# Nanobody variants against the GGDEF domain of NbdA

The target was the GGDEF domain of the cyclic di-GMP phosphodiesterase NbdA from *Pseudomonas aeruginosa*.

Target sequence: KGLAVMFLDLDHFKRINDSLGHDSGDQLLKIVSERIRSVLRDSDVVARFAGDEFCVLADLTQDHEAHILSQRLMQKMKEPIALDGRTLVMTASVGVSLYPNDGEQCEELLKNAGLALHQSKACGRNNAQFFSR

Starting nanobody, numbered sequentially along the chain: EVQLLESGGGEVQPGGSLRLSCAASGFTFSDYAMSWYRQAPGKQREWVSIIFNSGTAYYAESVKGRFTISRDNAKNTLYLQMSSLRAEDTAVYYCARLRVENLDGYAIYQPDYWGQGTLVTVKP

Modelled complex:
């Protein structure tokens, strides 16, 4: 039985937050958290780490399920968000590591998902990257 | 002189249907995303639906599956087909043109012109 660790980061959140204002930015993060949960099963976990970064833990029966889930998360984030009379369209970047191939310990899986997230951003954002050499 | 003129409002029974129209003039209609908003008595104006230049449409959760937004760029007209209407849909409905604050990798759409509104009343 496998496990996916995913970091999801909202693209350009600081600029978005500056444009929307502090109170609307907090509401945006609440909406994003609800959207992530709407894509996940009850057995899956989401937690907000810092700012605009979210961590997802998902049980896998097969490794290809992580690709499907990452795409569903990204598509859900593209749906317009109504905030304070305005409509925001944005994207997210995702980094993924897979137990056990990408690590057997929590710390290693988190590190490797973070490296994959960094690669997603370096490759132009709005994509999902799986940890690899 | 941007003008947006809504029509099609009226009284309807619960479960009924109405089609709202918004005739647009004074700008190149096909260049703009458009939205419907509504304001129920004593409530803040709330977003109902958006349609982009592409024809792609999105809806507030409260109306999803019951309302359909569409546009006819040749007639410069925005539509809202409402079905399965409920008492809580009673409101003045407003057409809005949206300007975009375009940015690398995200966009913020904000109303810059509004119509005068058309009243929809759903009665028991």
């Amino acid at each position: 039985k496998g496990l996916a660790v995913m970091f999801l980061d909202l693209d350009h959140f600081k600029r978005i937050n500056d444009s929307l204002g502090h109170d609307s930015g907090d509401q945006l993060l609440k909406i994003v958290s609800e959207r992530i949960r709407s894509v996940l099963r009850d057995s899956d976990v989401v937690a907000r780490f810092a700012g605009d970064e979210f961590c997802v833990l998902a049980d896998l029966t097969q490794d290809h399920e992580a690709h499907i889930l990452s795409q569903r998360l990204m598509q859900k984030m593209k749906e317009p968000i109504a905030l304070d009379g305005r409509t925001l369209v944005m994207t997210a970047s995702v980094g993924v590591s897979l137990y056990p191939n990408d690590g057997e310990q929590c710390e290693e899986l988190l590190k490797n998902a973070g490296l994959a997230l960094h690669q997603s951003k370096a490759c132009g954002r709005n994509n999902a990257q799986f940890f690899s050499r | 002189e941007v003008q947006l003129l809504e029509s099609g409002g009226g009284e309807v029974q619960p479960g009924g249907s109405l089609r709202l129209s918004c005739a647009a003039s004074g700008f190149t209609f096909s260049d703009y995303a458009m939205s419907w908003y509504r304001q129920a008595p004593g409530k803040q104006r709330e977003w109902v639906s958006i349609i982009f230049n592409s024809g792609t449409a999105y809806y507030a959760e409260s109306v999803k599956g019951r309302f359909t937004i569409s546009r006819d760029n040749a007639k410069n007209t925005l539509y809202l087909q409402m079905s399965s209407l409920r008492a809580e849909d009673t409101a003045v409905y407003y057409c809005a043109r949206l300007r975009v604050e375009n940015l690398d990798g995200y966009a913020i759409y904000q109303p810059d012109y509004w119509g005068q509104g058309t009243l929809v009343t759903v009665k028991p």

All structures and binding effects described here were computed rather than measured.

## CDR3 and the neighbouring CDR2

The first variant changed the binder's aspartate 104, which grazed target His12, to proline, and glutamine 110, which lay against target Arg86, to threonine. Predicted binding improved slightly over the start, and both changes were kept. The new residues met the same partners, so the contacts did not explain the gain.

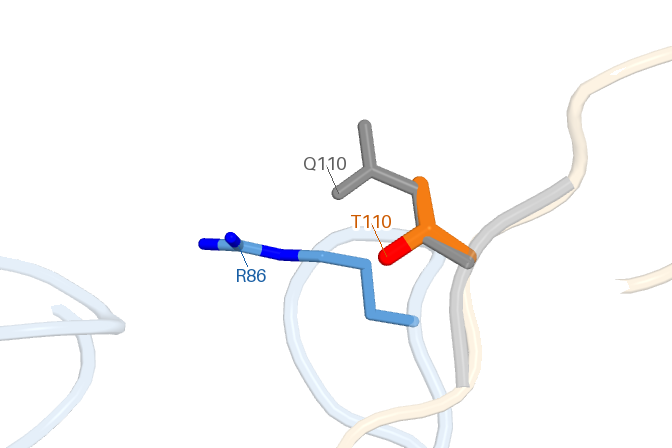
Glutamine 110 to threonine beside target Arg86, with the old side chain gray, the new one orange and the target blue. These views use one predicted model apiece and draw its polar contacts as dashes; the text goes by what most predictions agree on, which may be fewer bonds.

Next came tyrosine 106 to tryptophan and threonine 110 to glutamate. The tyrosine had nestled among target His12, Arg15, Ile16, Leu88 and Met90. The modelled association was slightly weaker than in the best design so far. Glu110 stayed against target Arg86, while Trp106 reached target Leu28 and hydrogen-bonded to the backbone of Asp11 and His12. It left Arg15, however, and binder Ile108 left target Leu20, perhaps offsetting those gains.

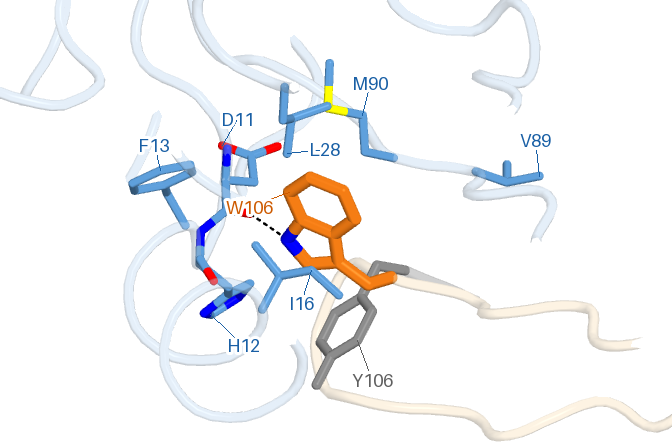
Tyrosine 106 to tryptophan among target Asp11, His12, Ile16, Leu28 and Met90.

Isoleucine 50 to serine, tyrosine 58 to glutamate and threonine 110 to asparagine replaced residues touching, respectively, target Thr87, the Glu79–Pro80 pair and Arg86. The complex was predicted to form far less readily. No reliable pose emerged, so repulsion between binder Glu58 and target Glu79 was only a possibility.

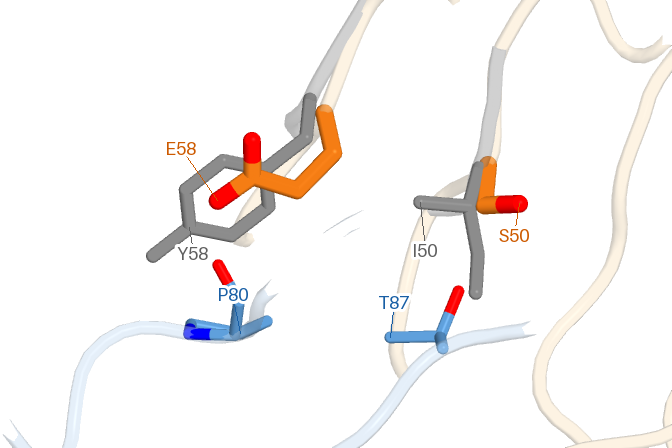
Tyrosine 58 to glutamate and isoleucine 50 to serine near target Pro80 and Thr87, with the old binder laid onto the new pose.

Tyrosine 106, in its pocket by target Ile16, was then changed to isoleucine, and isoleucine 108, between target Leu20 and Arg86, to proline. The pair greatly weakened predicted binding, and the binder's placement became uncertain. Losing the ring may have mattered, and proline may have distorted the strand whose Ala107 and Tyr109 made backbone hydrogen bonds with target Val89 and Thr87.

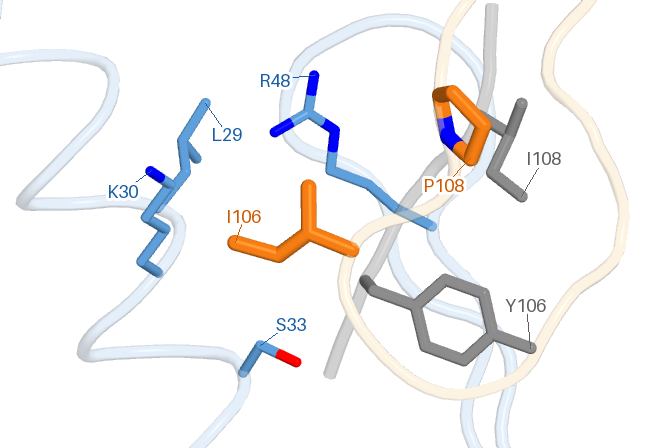
Tyrosine 106 to isoleucine and isoleucine 108 to proline, with the old binder laid onto the new pose near target Leu29, Lys30, Ser33 and Arg48.

Another variant combined proline 104 to threonine beside target His12, tyrosine 106 to threonine in the pocket, and alanine 107 to tyrosine opposite target Val89. The computed complex was weaker. Thr104 engaged target His12 and Arg15, and Tyr107 preserved the backbone pairing, but Thr106 reached only target Ile16 and Met90, suggesting an underfilled pocket.

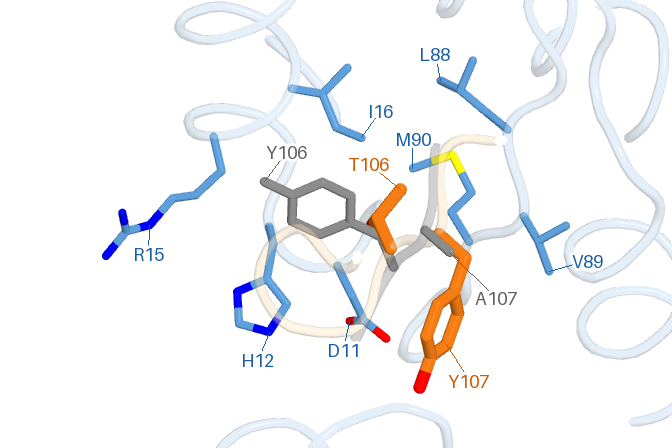
Tyrosine 106 to threonine and alanine 107 to tyrosine near target His12, Ile16, Val89 and Met90.

Glutamate 101, without a steady partner, went to glutamine; glycine 105, brushing target His12, Met90 and Thr91, to asparagine; and threonine 110, on target Arg86, to tryptophan. Predicted binding deteriorated. Asn105 hydrogen-bonded to target His12 and Thr91, and Trp110 stayed on Arg86, but binder Phe52 lost target Val89. The added bulk may have shifted the binder.

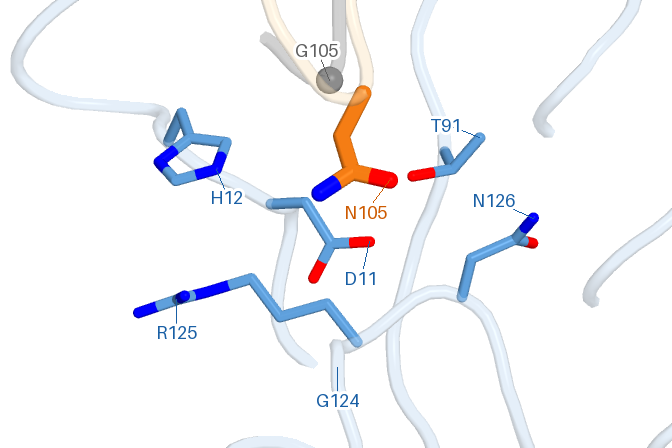
Glycine 105 to asparagine near target Asp11, His12 and Thr91.

Asparagine 53, which had no regular contact, was changed to aspartate, along with the pocket's tyrosine 106 to phenylalanine and threonine 110 to glutamate. The modelled association was about as strong as in the best design so far. Phe106 kept all the tyrosine's neighbours, suggesting that the hydroxyl was dispensable, and Glu110 still lay on target Arg86.

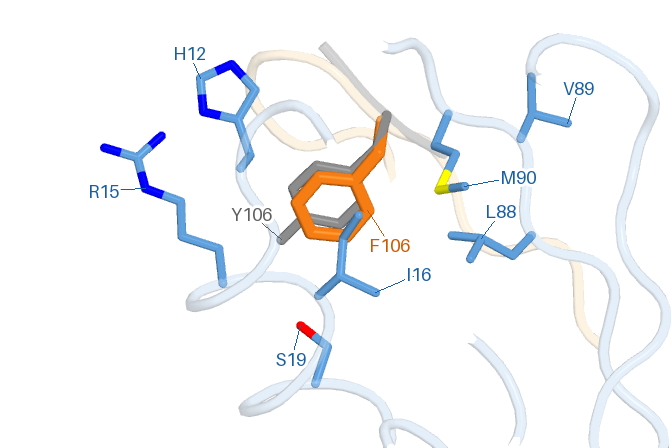
Tyrosine 106 to phenylalanine among target His12, Arg15, Ile16, Leu88 and Met90.

Tyrosine 106 to phenylalanine was also paired with alanine 33 to serine, at a CDR1 position lacking steady contact. The complex was expected to form about as readily, and neither change was kept. The ring traded target His12 for Ser19 but otherwise held its place.

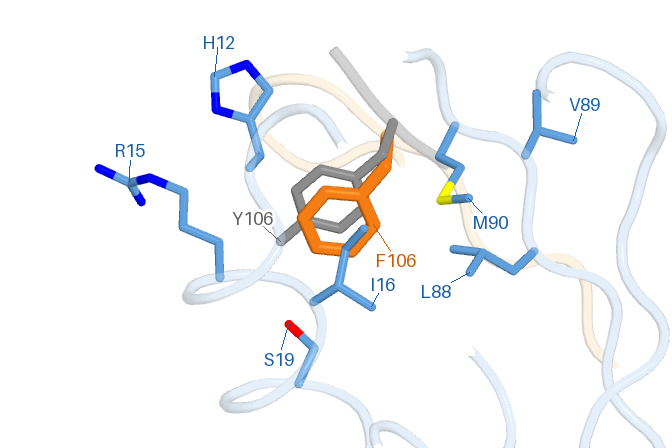
Tyrosine 106 to phenylalanine with target His12, Arg15, Ile16 and Ser19.

## Around target Pro80 and the Val89 strand

Tyrosine 58, resting on target Glu79 and Pro80, was changed to valine, as was alanine 107, paired with target Val89. Together they greatly weakened predicted binding. The pairing survived, but Val58 reached only Pro80, and binder Tyr106 and Ile108 lost target His12 and Leu20, respectively. The disturbance apparently spread beyond the changed positions.

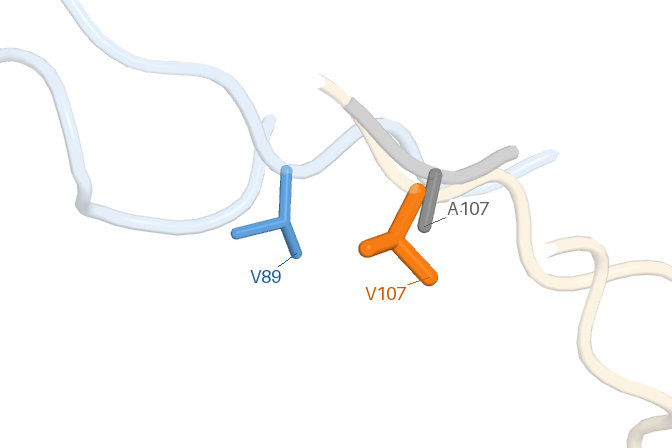
Alanine 107 to valine opposite target Val89.

The same region received tyrosine 58 to tryptophan, alanine 107 to isoleucine and, over target Thr87, isoleucine 50 to leucine. The modelled complex was weaker. Each replacement kept its partners, yet binder Phe52 lost target Val89, and binder Tyr106 lost target His12 while gaining a hydrogen bond to the Arg15 backbone. The new shapes may have altered how the binder sat.

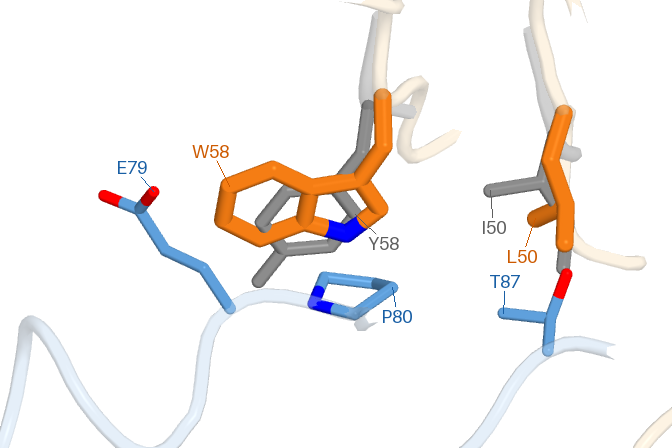
Tyrosine 58 to tryptophan and isoleucine 50 to leucine against target Glu79, Pro80 and Thr87.

Alanine 57 to threonine and glutamate 101 to aspartate, both at positions without steady contact, accompanied threonine 110 to glutamate at target Arg86. Predicted binding deteriorated slightly. Glu110 again touched the arginine without forming a salt bridge, and binder Ile108 slipped off target Leu20, a possible source of the cost.

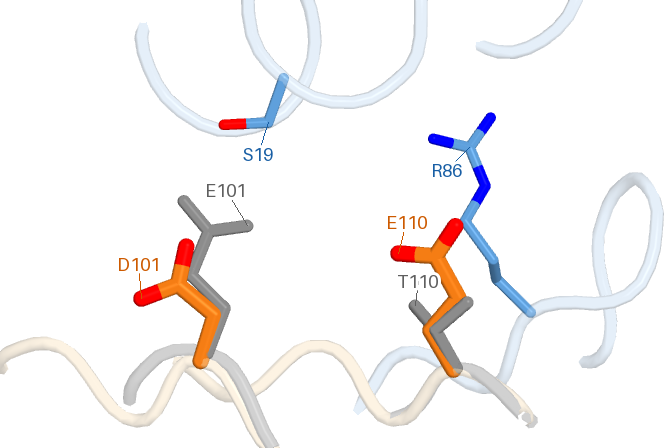
Threonine 110 to glutamate and glutamate 101 to aspartate with target Ser19 and Arg86.

Phenylalanine 52, which covered target Pro80 and Val89, went to threonine, together with alanine 107 to valine. The computed association was about as strong as in the best design so far. Val107 kept its backbone pairing, while Thr52 lost steady contact. New contacts may have compensated: binder Trp47 met target Pro80, binder Tyr58 met target Val89, and binder Glu61 formed a salt bridge with target Lys76.

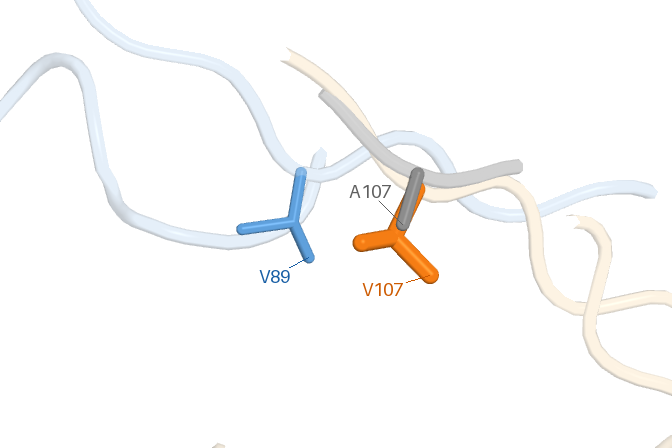
Alanine 107 to valine beside target Val89.

## The rim and the helix bearing target Ser19

Threonine 56 to serine, leucine 98 to aspartate and leucine 103 to tyrosine all replaced residues with no lasting target contact. The complex was predicted to form more readily, and all three were carried forward. Only Tyr103 reached the target, just grazing Ser19, so the new residues' contacts offered little explanation.

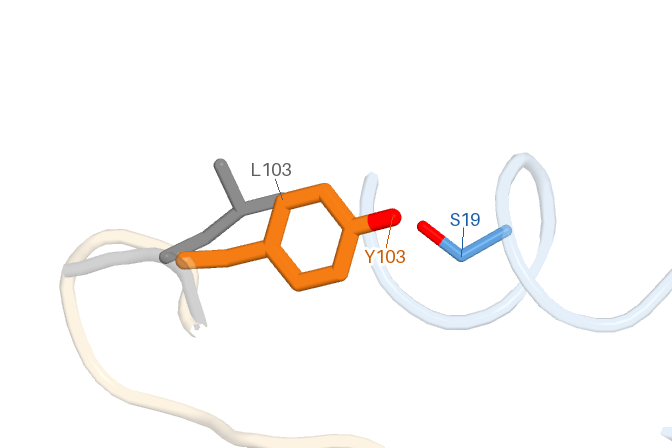
Leucine 103 to tyrosine near target Ser19.

On that background came tyrosine 58 to glycine, tyrosine 103 to glycine and tyrosine 106 to phenylalanine. Tyr58 had rested on target Glu79 and Pro80, Tyr103 had grazed target Ser19, and Tyr106 had hydrogen-bonded to Ser19 and the target's Arg15 backbone. The changes slightly strengthened predicted binding and were kept. Phe106 filled the same pocket, while the glycines made little or no contact. Binder Trp47 and Ile50 closed onto target Pro80, and the backbone of binder Pro104 bonded to target His12, perhaps reflecting a closer fit.

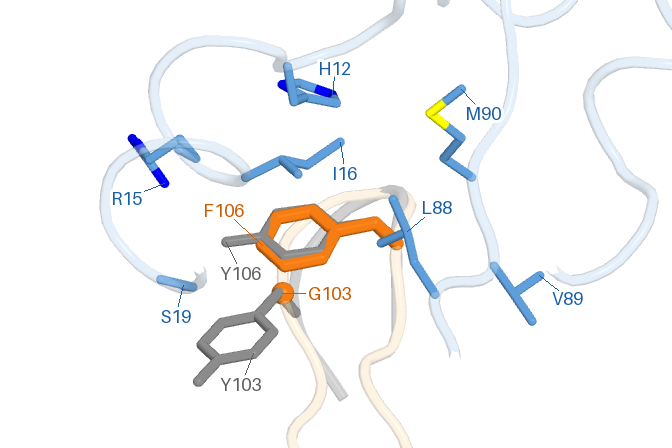
Tyrosine 106 to phenylalanine and tyrosine 103 to glycine near target His12, Arg15, Ile16 and Ser19.

Asparagine 53 to aspartate, aspartate 98 to leucine and arginine 99 to glutamate involved no residue that regularly met the target. The predicted complex was essentially no different in strength. The replacements also found no partners, and the loss of binder Pro104's bond to target His12 and binder Tyr109's contact with target Val89 had no evident net cost.

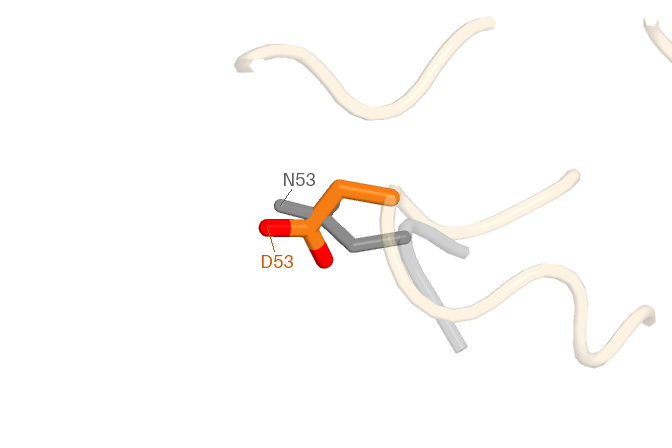
Asparagine 53 to aspartate, with no target residue close enough to draw.

## Contacts with target Pro80, Arg86 and Thr87

Aspartate 31, without a steady partner, was changed to serine; glycine 58, skimming target Pro80, to tyrosine; and threonine 110, on target Arg86, to glycine. Predicted binding deteriorated sharply. Tyr58 regained target Glu79 and Pro80 as binder Trp47 and Ile50 left that proline, and Gly110 only brushed target Gly85 and Arg86. Lost packing and a floppier strand may have outweighed a new salt bridge from binder Glu101 to Arg86.

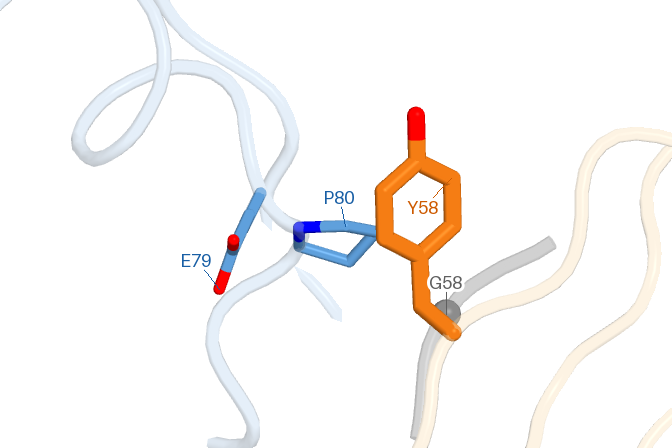
Glycine 58 to tyrosine against target Glu79 and Pro80.

Isoleucine 50, on target Pro80 and Thr87, went to serine, and glutamate 101, by then hydrogen-bonded to target Ser19, to glutamine. The modelled association was about as strong as in the best design so far. Ser50 and Gln101 only skimmed target Thr87 and Ser19, respectively, suggesting that neither original contact was essential here.

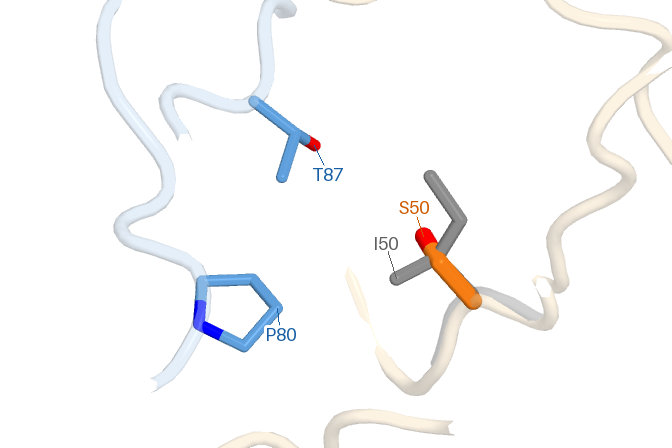
Isoleucine 50 to serine near target Pro80 and Thr87.

Isoleucine 50 to phenylalanine, at that same patch, was combined with phenylalanine 106 to isoleucine in the pocket and proline 111 to threonine, where the proline had grazed target Gly85. The complex was expected to form far less readily. No dependable pose was available to explain why, although the earlier variant with isoleucine at 106 had fared similarly.

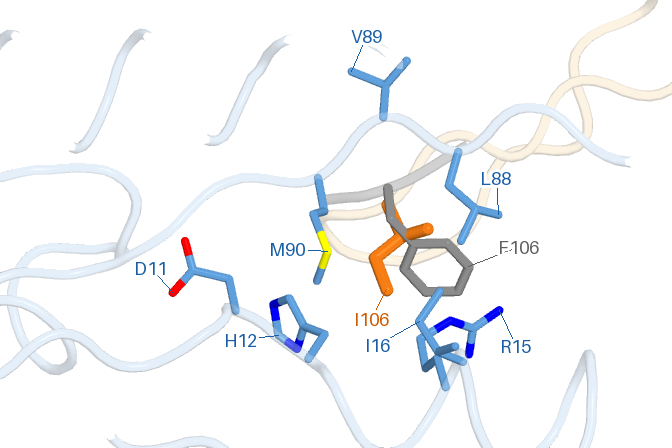
Phenylalanine 106 to isoleucine with target His12, Arg15, Ile16, Leu88 and Met90.

## The interface as a whole

The best design overall was the variant that introduced Gly58, Gly103 and Phe106 while retaining Ser56, Asp98, Pro104 and Thr110. Its predicted binding was far better than that of the start.

Final sequence: EVQLLESGGGEVQPGGSLRLSCAASGFTFSDYAMSWYRQAPGKQREWVSIIFNSGSAGYAESVKGRFTISRDNAKNTLYLQMSSLRAEDTAVYYCARDRVENGPGFAIYTPDYWGQGTLVTVKP

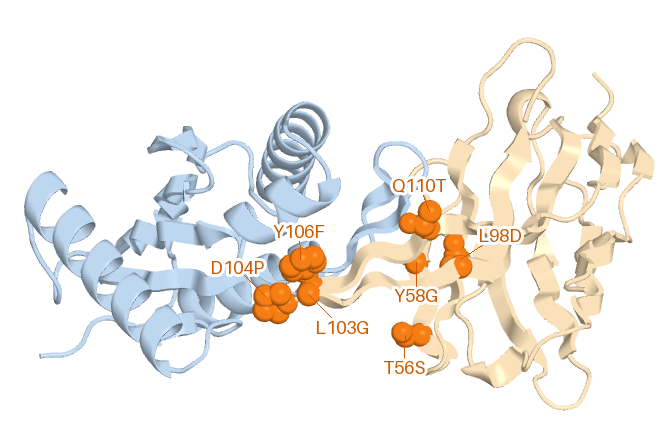
The final complex, with the target pale blue, the binder pale orange and side chains that differ from the start as orange spheres.

The predictions favored a phenylalanine or tyrosine at binder position 106, seated among target His12, Arg15, Ile16, Leu88 and Met90. Beside it they favored an intact strand: binder Ala107 and Tyr109 pairing with the backbone of target Val89 and Thr87, hydrophobic Ile108 spanning target Leu20 and Arg86, and a compact threonine at 110 against that arginine. Binder Trp47, Ile50 and Phe52 supplied a nonpolar cover for target Pro80, with glycine at 58 apparently leaving them room, although positions 50 and 52 each tolerated a small polar residue in one variant.

Because changes came in groups, the cautions are inferences. The predictions disfavored variants with isoleucine or threonine at 106, proline at 108, or glycine, asparagine or tryptophan at 110. Glutamate at 110 brought no evident benefit despite the neighbouring arginine, and extra hydrogen bonds did not reliably make up for lost packing.